Stepwise mutation of a minibinder against a DUF3558 domain-containing protein

The target was a DUF3558 domain-containing protein from Actinomycetes.

Target sequence: MTGPRPSSMRTQLRRGAVAFVAVSLLAAAAGCGDSDPGLGADPGGGGGSDLALLDERGPCPRQLPEPAEDRGYGFGTDAPASDSPELPEVDRAWVCRYDAVDQAERNENGAYFRWERATRPAPIATRELSRLVEGVEALTPPAGDQACTADLGPRYLLVLATPEDRLVAASVDDYGCREVRLTADPWRGAPGETPAAGVPEGVLVGGEDLLSLLPRR

Starting binder sequence: MNKDYVQVGQIIFVFRGDELLIQLDFDLKKVSPDEANEYKFYFGKLAAADPDLKVIVYKKYEKR

This is the structural model for those sequences.
Amino acid sequence: MTGPRPSSMRTQLRRGAVAFVAVSLLAAAAGCGDSDPGLGADPGGGGGSDLALLDERGPCPRQLPEPAEDRGYGFGTDAPASDSPELPEVDRAWVCRYDAVDQAERNENGAYFRWERATRPAPIATRELSRLVEGVEALTPPAGDQACTADLGPRYLLVLATPEDRLVAASVDDYGCREVRLTADPWRGAPGETPAAGVPEGVLVGGEDLLSLLPRR
Amino acid sequence: MNKDYVQVGQIIFVFRGDELLIQLDFDLKKVSPDEANEYKFYFGKLAAADPDLKVIVYKKYEKR
Repeated sequence: MTGPRPSSMRTQLRRGAVAFVAVSLLAAAAGCGDSDPGLGADPGGGGGSDLALLDERGPCPRQLPEPAEDRGYGFGTDAPASDSPELPEVDRAWVCRYDAVDQAERNENGAYFRWERATRPAPIATRELSRLVEGVEALTPPAGDQACTADLGPRYLLVLATPEDRLVAASVDDYGCREVRLTADPWRGAPGETPAAGVPEGVLVGGEDLLSLLPRR
Repeated sequence: MNKDYVQVGQIIFVFRGDELLIQLDFDLKKVSPDEANEYKFYFGKLAAADPDLKVIVYKKYEKR
């Protein structure tokens, strides 16, 4: 009697990693020359963030930073956040949409797909900032079982800037449980993985209301 | 306060219309979240492309 109670499709369904990903795109990007990894990664500097916001890179990275390790197959962490956010004072915001793009091979960090920016940053009117901040601060950690649709959809990255040009961002799933993951460094830290004071790591819920505040969703 | 909760399970349901086609139960004490999320990604993409398919993910938590 073999496999009396196997998850009836486990082995056959692992082909969810069928790699039709734009391998040619990755090869071209690899040819673009990632410069040295130490570029601008000065531990105490932080000047790269200011430049990315103000001058040349804009508020939204081309790809969301990859999860640090095998964290969620590319979805990012599933660990519940410890507390609701308490954001610093902010005076500017933007939103960018990201779409999931398959990878032909797992990268060295183990991710199976990536989030690529699909839109240019859309600035948020100053008069809307307080409602956005309230929307982010109203998010809560998960505290019970959840049942959610899981048709894959985009993510929206809400990037917030302090008067000192420091960035904080919230990645909001426009699918599934509408989970939100914050990052204190949207250019380097995967959503949910770069905490700071008032910026918890992990997963928050309540993103449906936050999505309703974003332009064009 | 959220450190009192841990995800212990994930169940993926795949429907065509009202008919349940597939149910995958993952005990996260025995399998990695990555394995469970591979199926979530696969079926999530299928359902995004086919309006007749619906995928539901049920996340189970326990308070410690």

All structures, and the effects inferred for each mutation, came from computational prediction rather than measurement.

The first step changed binder Tyr5 to Val, Phe41 to Arg and Val55 to Tyr, and was predicted to weaken binding greatly. In the starting template, Phe41 on the helix lay among target Tyr73, Phe75, Asp102, Phe113 and Leu152, while Tyr5 in the first strand and Val55 in the third hydrogen-bonded to the backbone of target Ala143 and Ala150, respectively. A charged arginine may have suited the largely hydrophobic site poorly, but the variant could not be placed reliably on the target and no single mutation could be blamed.

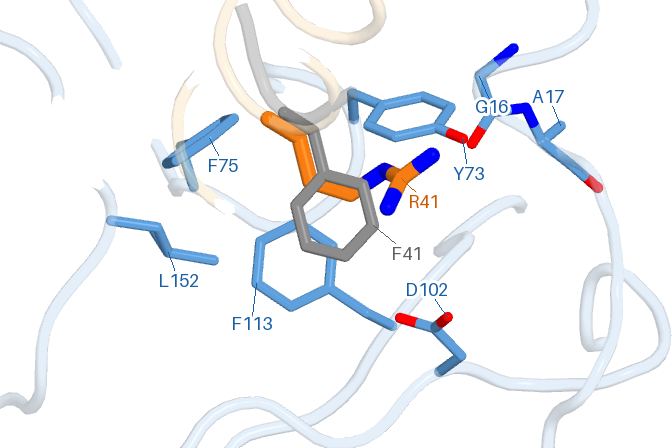
Phe41 to Arg, overlaid on the template's pose near target Tyr73, Phe75, Asp102, Phe113 and Leu152, with the old side chain gray, the new one orange and target residues blue. Throughout, dashed lines are the polar contacts of just the one model drawn; the text goes by what most predictions agree on, which may be fewer bonds.

In step 2, Pro33 to Asn in the binder's helix was predicted to strengthen binding. The proline had made no consistent contact with the target, whereas the asparagine hydrogen-bonded to target Asp78 in a shifted pose. An amide can donate a hydrogen bond to a carboxylate, which proline cannot, and this plausibly explained the gain. The variant became the template.

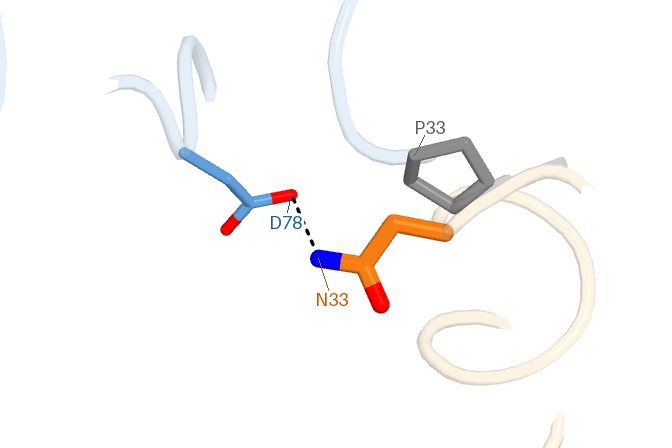
Pro33 to Asn, shown with target Asp78.

Step 3, Glu38 to Gln in the helix, left predicted binding about the same. Both side chains rested against target Tyr73, suggesting that this contact did not require a negative charge. The pose moved and binder Asn2 lost contact with target Pro141, at no evident net cost. The template was retained.

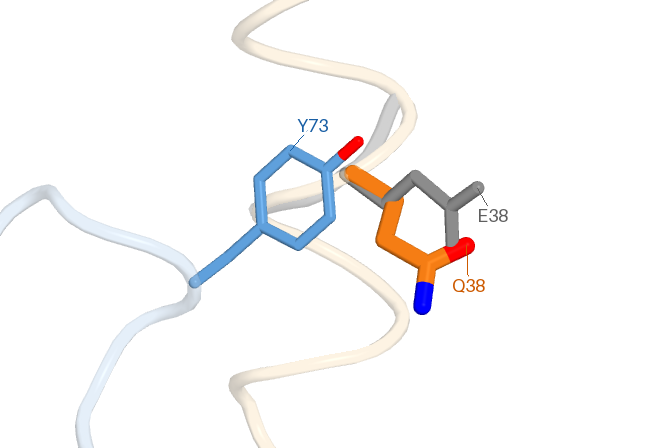
Glu38 to Gln, shown with target Tyr73.

Step 4 combined Asp34 to Gln, Lys54 to Asn and Val55 to Lys, and predicted binding fell sharply. Helix residue Asp34 had hydrogen-bonded to the backbone of target Gly72 and Tyr73, despite lying near the like-charged target Asp70. In the third strand, Lys54 had only grazed target Asp151, while Val55 had packed and paired backbones with target Ala150. Either anchor might have been disturbed, but no dependable pose emerged to show which, and the mutations were dropped.

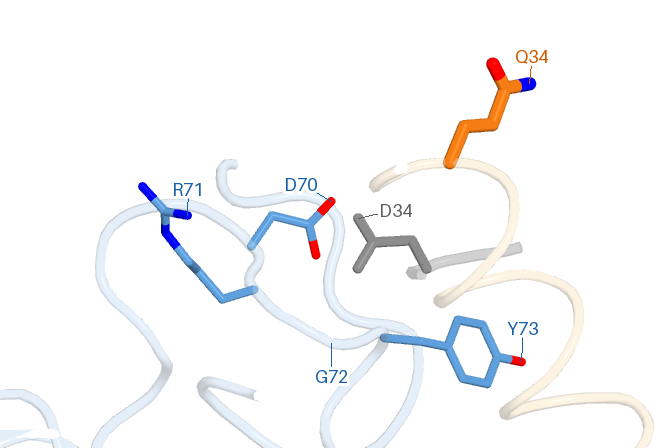
Asp34 to Gln, overlaid on the template's pose beside target Asp70, Arg71, Gly72 and Tyr73.

Gln7 to Glu, in the first strand, was predicted to weaken binding in step 5. The glutamine had lightly touched target Asp78, and the glutamate put a second negative charge beside it, making repulsion a likely cause. In the altered pose, binder Gln10 and Lys59 engaged that same aspartate, but binder Asp34 lost its hydrogen bond to target Gly72. The template kept Gln7.

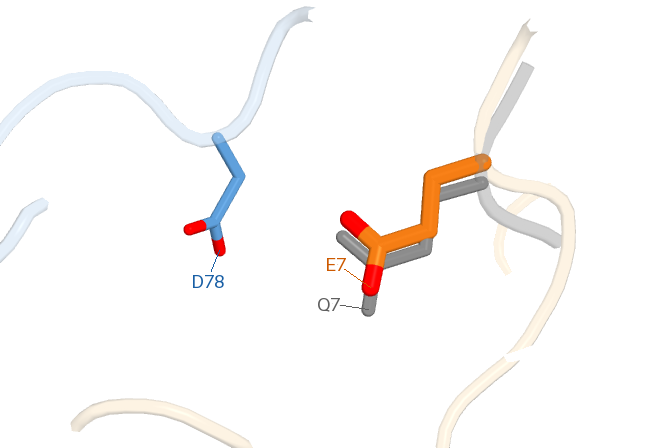
Gln7 to Glu, shown with target Asp78.

Step 6 changed only Phe41 to Ala, and much weaker binding was predicted. The alanine reached target Phe75 and Ala111 but gave up the ring's contacts with target Tyr73, Asp102, Phe113 and Leu152. Binder Lys45 settled against target Phe113 as the pose moved, evidently without making up the loss. This isolated mutation suggested that a methyl group was too small to cover the target's hydrophobic patch, and it was discarded.

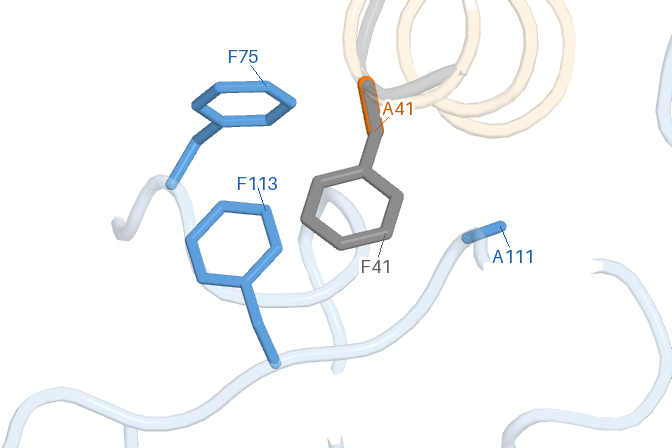
Phe41 to Ala near target Phe75, Ala111 and Phe113, with the template overlaid on the new pose.

Together, Tyr5 to Ile, Asn37 to Trp and Phe41 to Val were predicted to weaken binding severely in step 7. Asn37, a helical turn from Phe41, had lain against target Gly72 and Phe75 and hydrogen-bonded to target Asp78, while binder Tyr5 had touched target Ala143. Tryptophan may have been too bulky for its site and valine too small for the patch, but without a reliable pose these remained conjectures. The template stood.

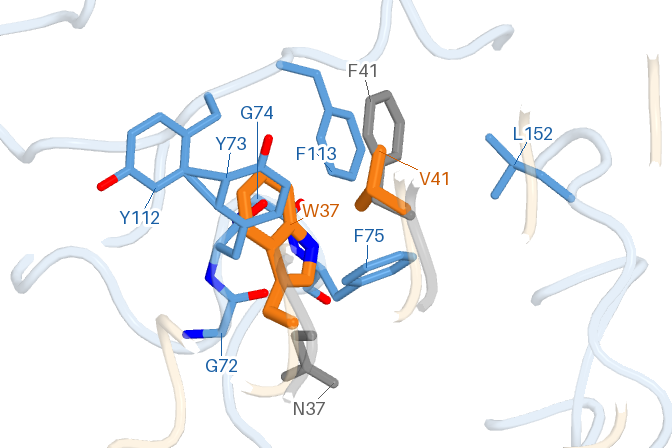
Asn37 to Trp and Phe41 to Val, overlaid on the template's pose near target Gly72, Tyr73, Phe75, Phe113 and Leu152.

Step 8 introduced Met1 to Tyr, Phe41 to Val and Lys59 to Leu, with a large loss in predicted binding. Val41 still met target Tyr73, Phe75 and Phe113, but not Asp102 or Leu152. In the third strand, Leu59 preserved the backbone hydrogen bond to target Gln146 but could not form the lysine's salt bridge to target Glu179. These losses may have outweighed new contacts at the binder's N terminus, including a hydrogen bond from the Tyr1 backbone to target Glu201. None of the mutations was kept.

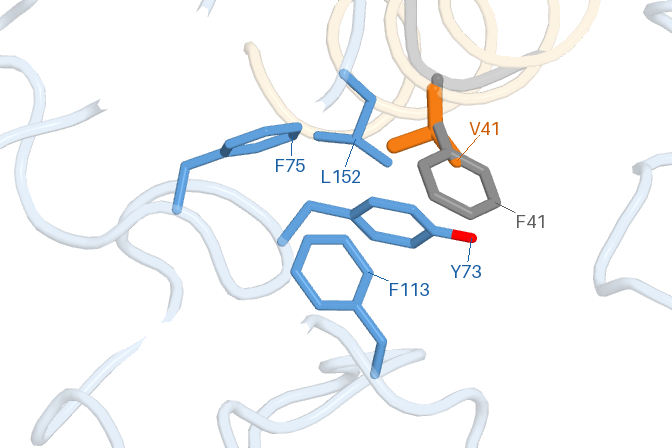
Phe41 to Val near target Tyr73, Phe75, Phe113 and Leu152, with the template overlaid on the new pose.

Step 9 introduced Gln7 to Tyr, Phe41 to His and Lys54 to Arg, and stronger binding was predicted. Tyr7 packed against target Asp78 without the charge that glutamate had brought. His41 kept an aromatic ring against target Tyr73, Phe75 and Phe113, though it no longer reached Asp102 or Leu152, and Arg54 made no lasting contact. The shifted pose also gave binder Glu38 a salt bridge to target Arg106. The gain could not be assigned to any one mutation, and all three entered the template.

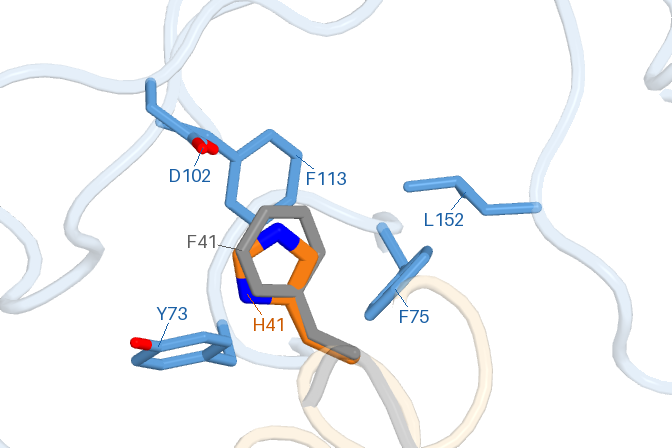
Phe41 to His near target Tyr73, Phe75, Asp102, Phe113 and Leu152, with the earlier template overlaid on the new pose.

In step 10, Tyr7 to Glu, Glu38 to His and His41 to Phe were predicted to weaken binding greatly. Glu7 again faced the negative charge of target Asp78, and His38 stayed on target Tyr73 but lacked the salt bridge to Arg106. Phe41 regained target Asp102 and Leu152 while losing Tyr73. Because earlier templates had accommodated phenylalanine, the charge changes seemed the likelier cause. The variant was set aside.

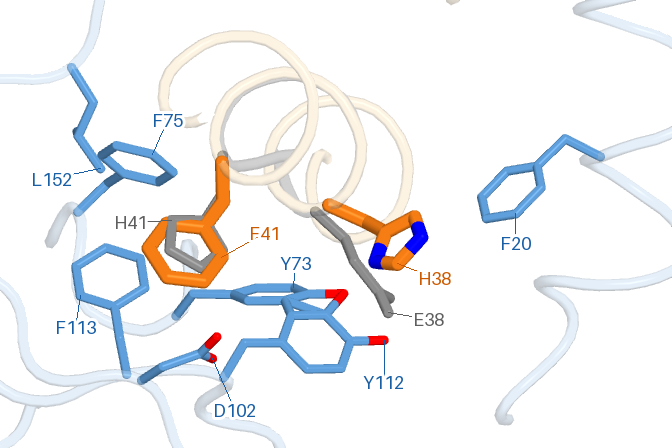
His41 to Phe and Glu38 to His near target Tyr73, Phe75, Asp102, Phe113 and Leu152, with the template overlaid on the new pose.

Val57 to Ile, in step 11, made no appreciable difference to predicted binding. Although the pose shifted, this third-strand position still paired backbones with target Cys148 and leaned on target Ala150. Both residues are beta-branched and well suited to strands, and the extra carbon found no new partner. The template kept valine.

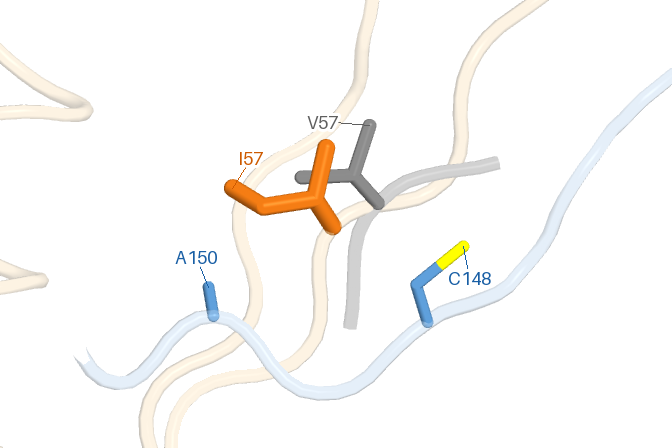
Val57 to Ile, shown with target Cys148 and Ala150.

Step 12 joined Leu20 to Glu and Glu35 to Gln with Val57 to Ile, and predicted binding was essentially unchanged. Position 20, in the second strand, had no persistent target contact with either side chain, and helix position 35 lost only a glancing contact with target Arg5. Ile57 behaved as before, so the added mutations appeared peripheral to the interface. The template was unaltered.

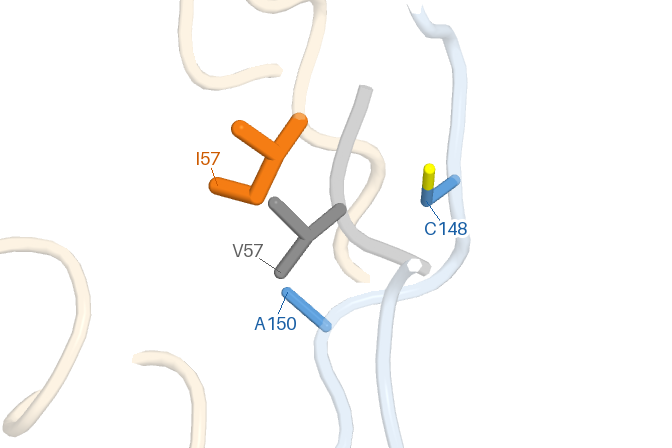
Val57 to Ile in the combined variant, beside target Cys148 and Ala150.

Step 13 comprised Asp25 to Trp, Glu38 to Lys and Tyr61 to Trp, and the variant was predicted to bind far more weakly. Position 25, in the second strand, remained off the interface. Lys38 still touched target Tyr73, but reversing the charge removed the salt bridge to target Arg106. In the third strand, Trp61 retained packing with target Pro80, Pro142 and Gly144 and hydrogen-bonded to Gln146, but lost the tyrosine's hydrogen bond to the backbone of target Asp78. The charge reversal or the larger ring could have been responsible, and nothing was carried forward.

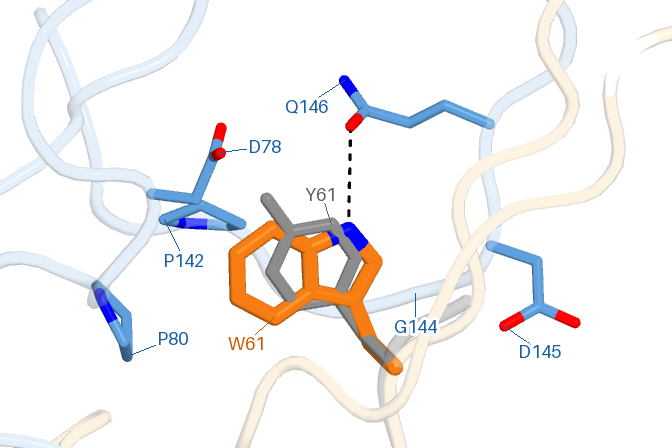
Tyr61 to Trp near target Asp78, Pro80, Pro142, Gly144 and Gln146, with the template overlaid on the new pose.

His41 to Gly and Leu46 to Ala, both in the helix, were predicted to weaken binding in step 14. Gly41 merely brushed target Phe75, and binder Asp34 lost its hydrogen bonds to the backbone of target Gly72 and Tyr73. Position 46 had no regular target contact before or after. Removal of the ring was a plausible cause, although glycine's flexibility or the loss of leucine could also have loosened the binder's fold. Neither mutation was adopted.

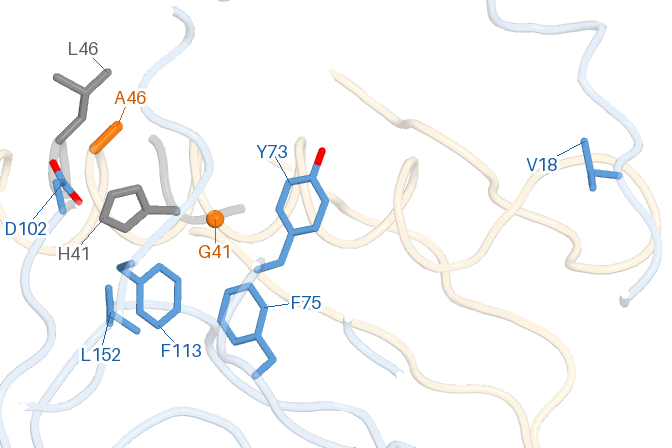
His41 to Gly and Leu46 to Ala, shown with target Tyr73, Phe75, Asp102, Phe113 and Leu152.

With Ala47 to Lys and Val57 to Trp, step 15 lowered predicted binding. Ala47 on the helix had sat against target Asp151, which the lysine only skimmed despite its complementary charge. Trp57 maintained the strand pairing and extended to target Tyr175 and Gly176, but binder Gly44 lost its backbone hydrogen bond with target Leu152. Added bulk at either position may have hindered the helix's close approach, and the template kept the smaller residues.

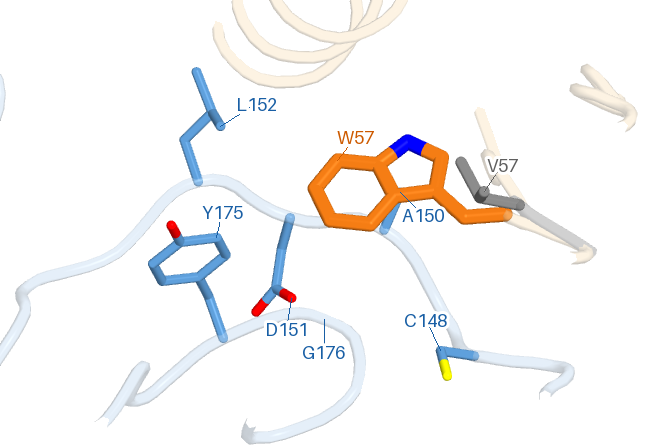
Val57 to Trp near target Cys148, Ala150, Leu152, Tyr175 and Gly176, with the template overlaid on the new pose.

Step 16 changed Glu19 to Lys, Lys30 to Arg and Tyr61 to Arg, with little effect on predicted binding. Neither position 19 in the second strand nor position 30 in a loop engaged the target steadily. Arg61 gave up the tyrosine's contacts with target Asp78 and Pro80, but formed a salt bridge with target Glu179 and hydrogen bonds to target Gly144 and Gln146. The gains and losses may have roughly cancelled, and the template was retained.

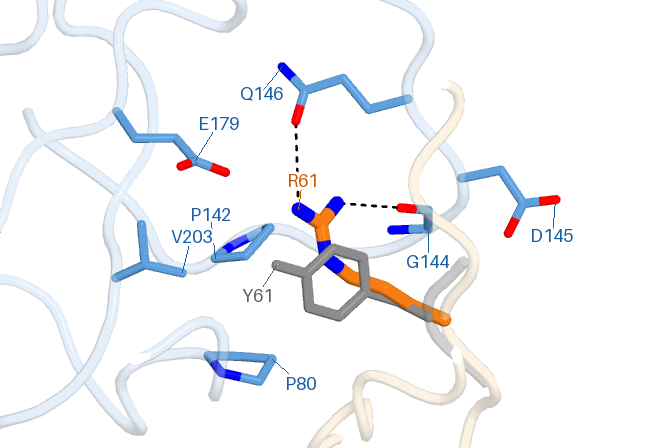
Tyr61 to Arg, shown with target Pro80, Pro142, Gly144, Asp145, Gln146 and Glu179.

In step 17, Tyr5 to Lys and His41 to Phe were predicted to strengthen binding. Lys5 replaced the tyrosine's packing against target Ala143 and Gly144 with a hydrogen bond to the Ala143 backbone. Phe41 held target Tyr73, Phe75 and Phe113 and also reached Leu152. Fuller coverage of the patch, the new hydrogen bond or both may have outweighed losses in the shifted pose, among them the salt bridge from binder Glu38 to target Arg106. Both mutations were kept.

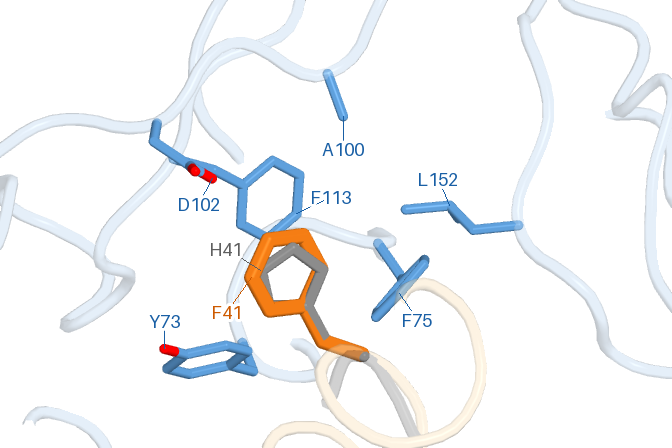
His41 to Phe near target Tyr73, Phe75, Asp102, Phe113 and Leu152, with the earlier template overlaid on the new pose.

This variant was the best overall, with a confidently modelled interface and much stronger predicted binding than the starting design. Its net mutations were Tyr5 to Lys, Gln7 to Tyr, Pro33 to Asn and Lys54 to Arg.

Final binder sequence: MNKDKVYVGQIIFVFRGDELLIQLDFDLKKVSNDEANEYKFYFGKLAAADPDLRVIVYKKYEKR

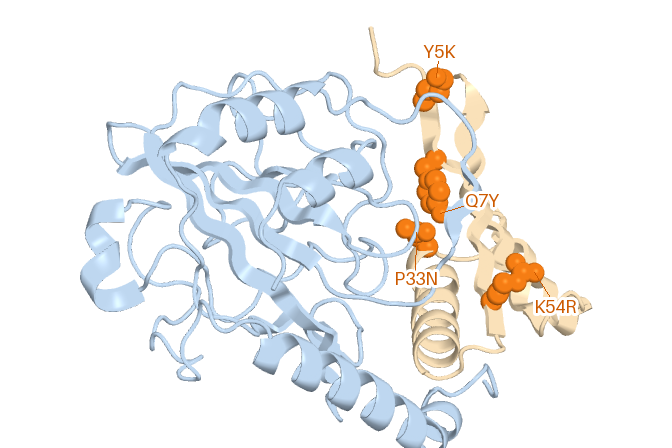
The final complex, with the target pale blue, the binder pale orange and side chains that differ from the start as orange spheres.

Overall, the predictions favored a binder whose helix presented an aromatic ring at position 41 to target Tyr73, Phe75 and Phe113. Phenylalanine also reached target Leu152, and histidine was tolerated, whereas every variant with alanine, glycine, valine or arginine there fared worse, although only alanine was tested alone. Around target Asp78, they favored neutral side chains able to hydrogen-bond or pack, namely binder Asn33, Asn37 and Tyr7. The best design also retained Asp34 against the backbone of target Gly72 and Tyr73, and Lys45 and Lys59 opposite target Asp102 and Glu179, respectively, though none of these was mutated in isolation.

The binder's third strand carried much of the remaining interface, with Val55, Val57 and Lys59 pairing backbones with target Ala150, Cys148 and Gln146. Position 57 accepted valine or isoleucine, position 61 accepted tyrosine or arginine, and Lys5 offered a hydrogen-bond donor to target Ala143. The predictions disfavored a negative charge at position 7 and loss of the ring at position 41. On the less certain evidence of combined mutations, they also disfavored lysine at position 38, loss of the charge at position 59, and bulkier side chains at positions 37, 47 and 55 or tryptophan at 57.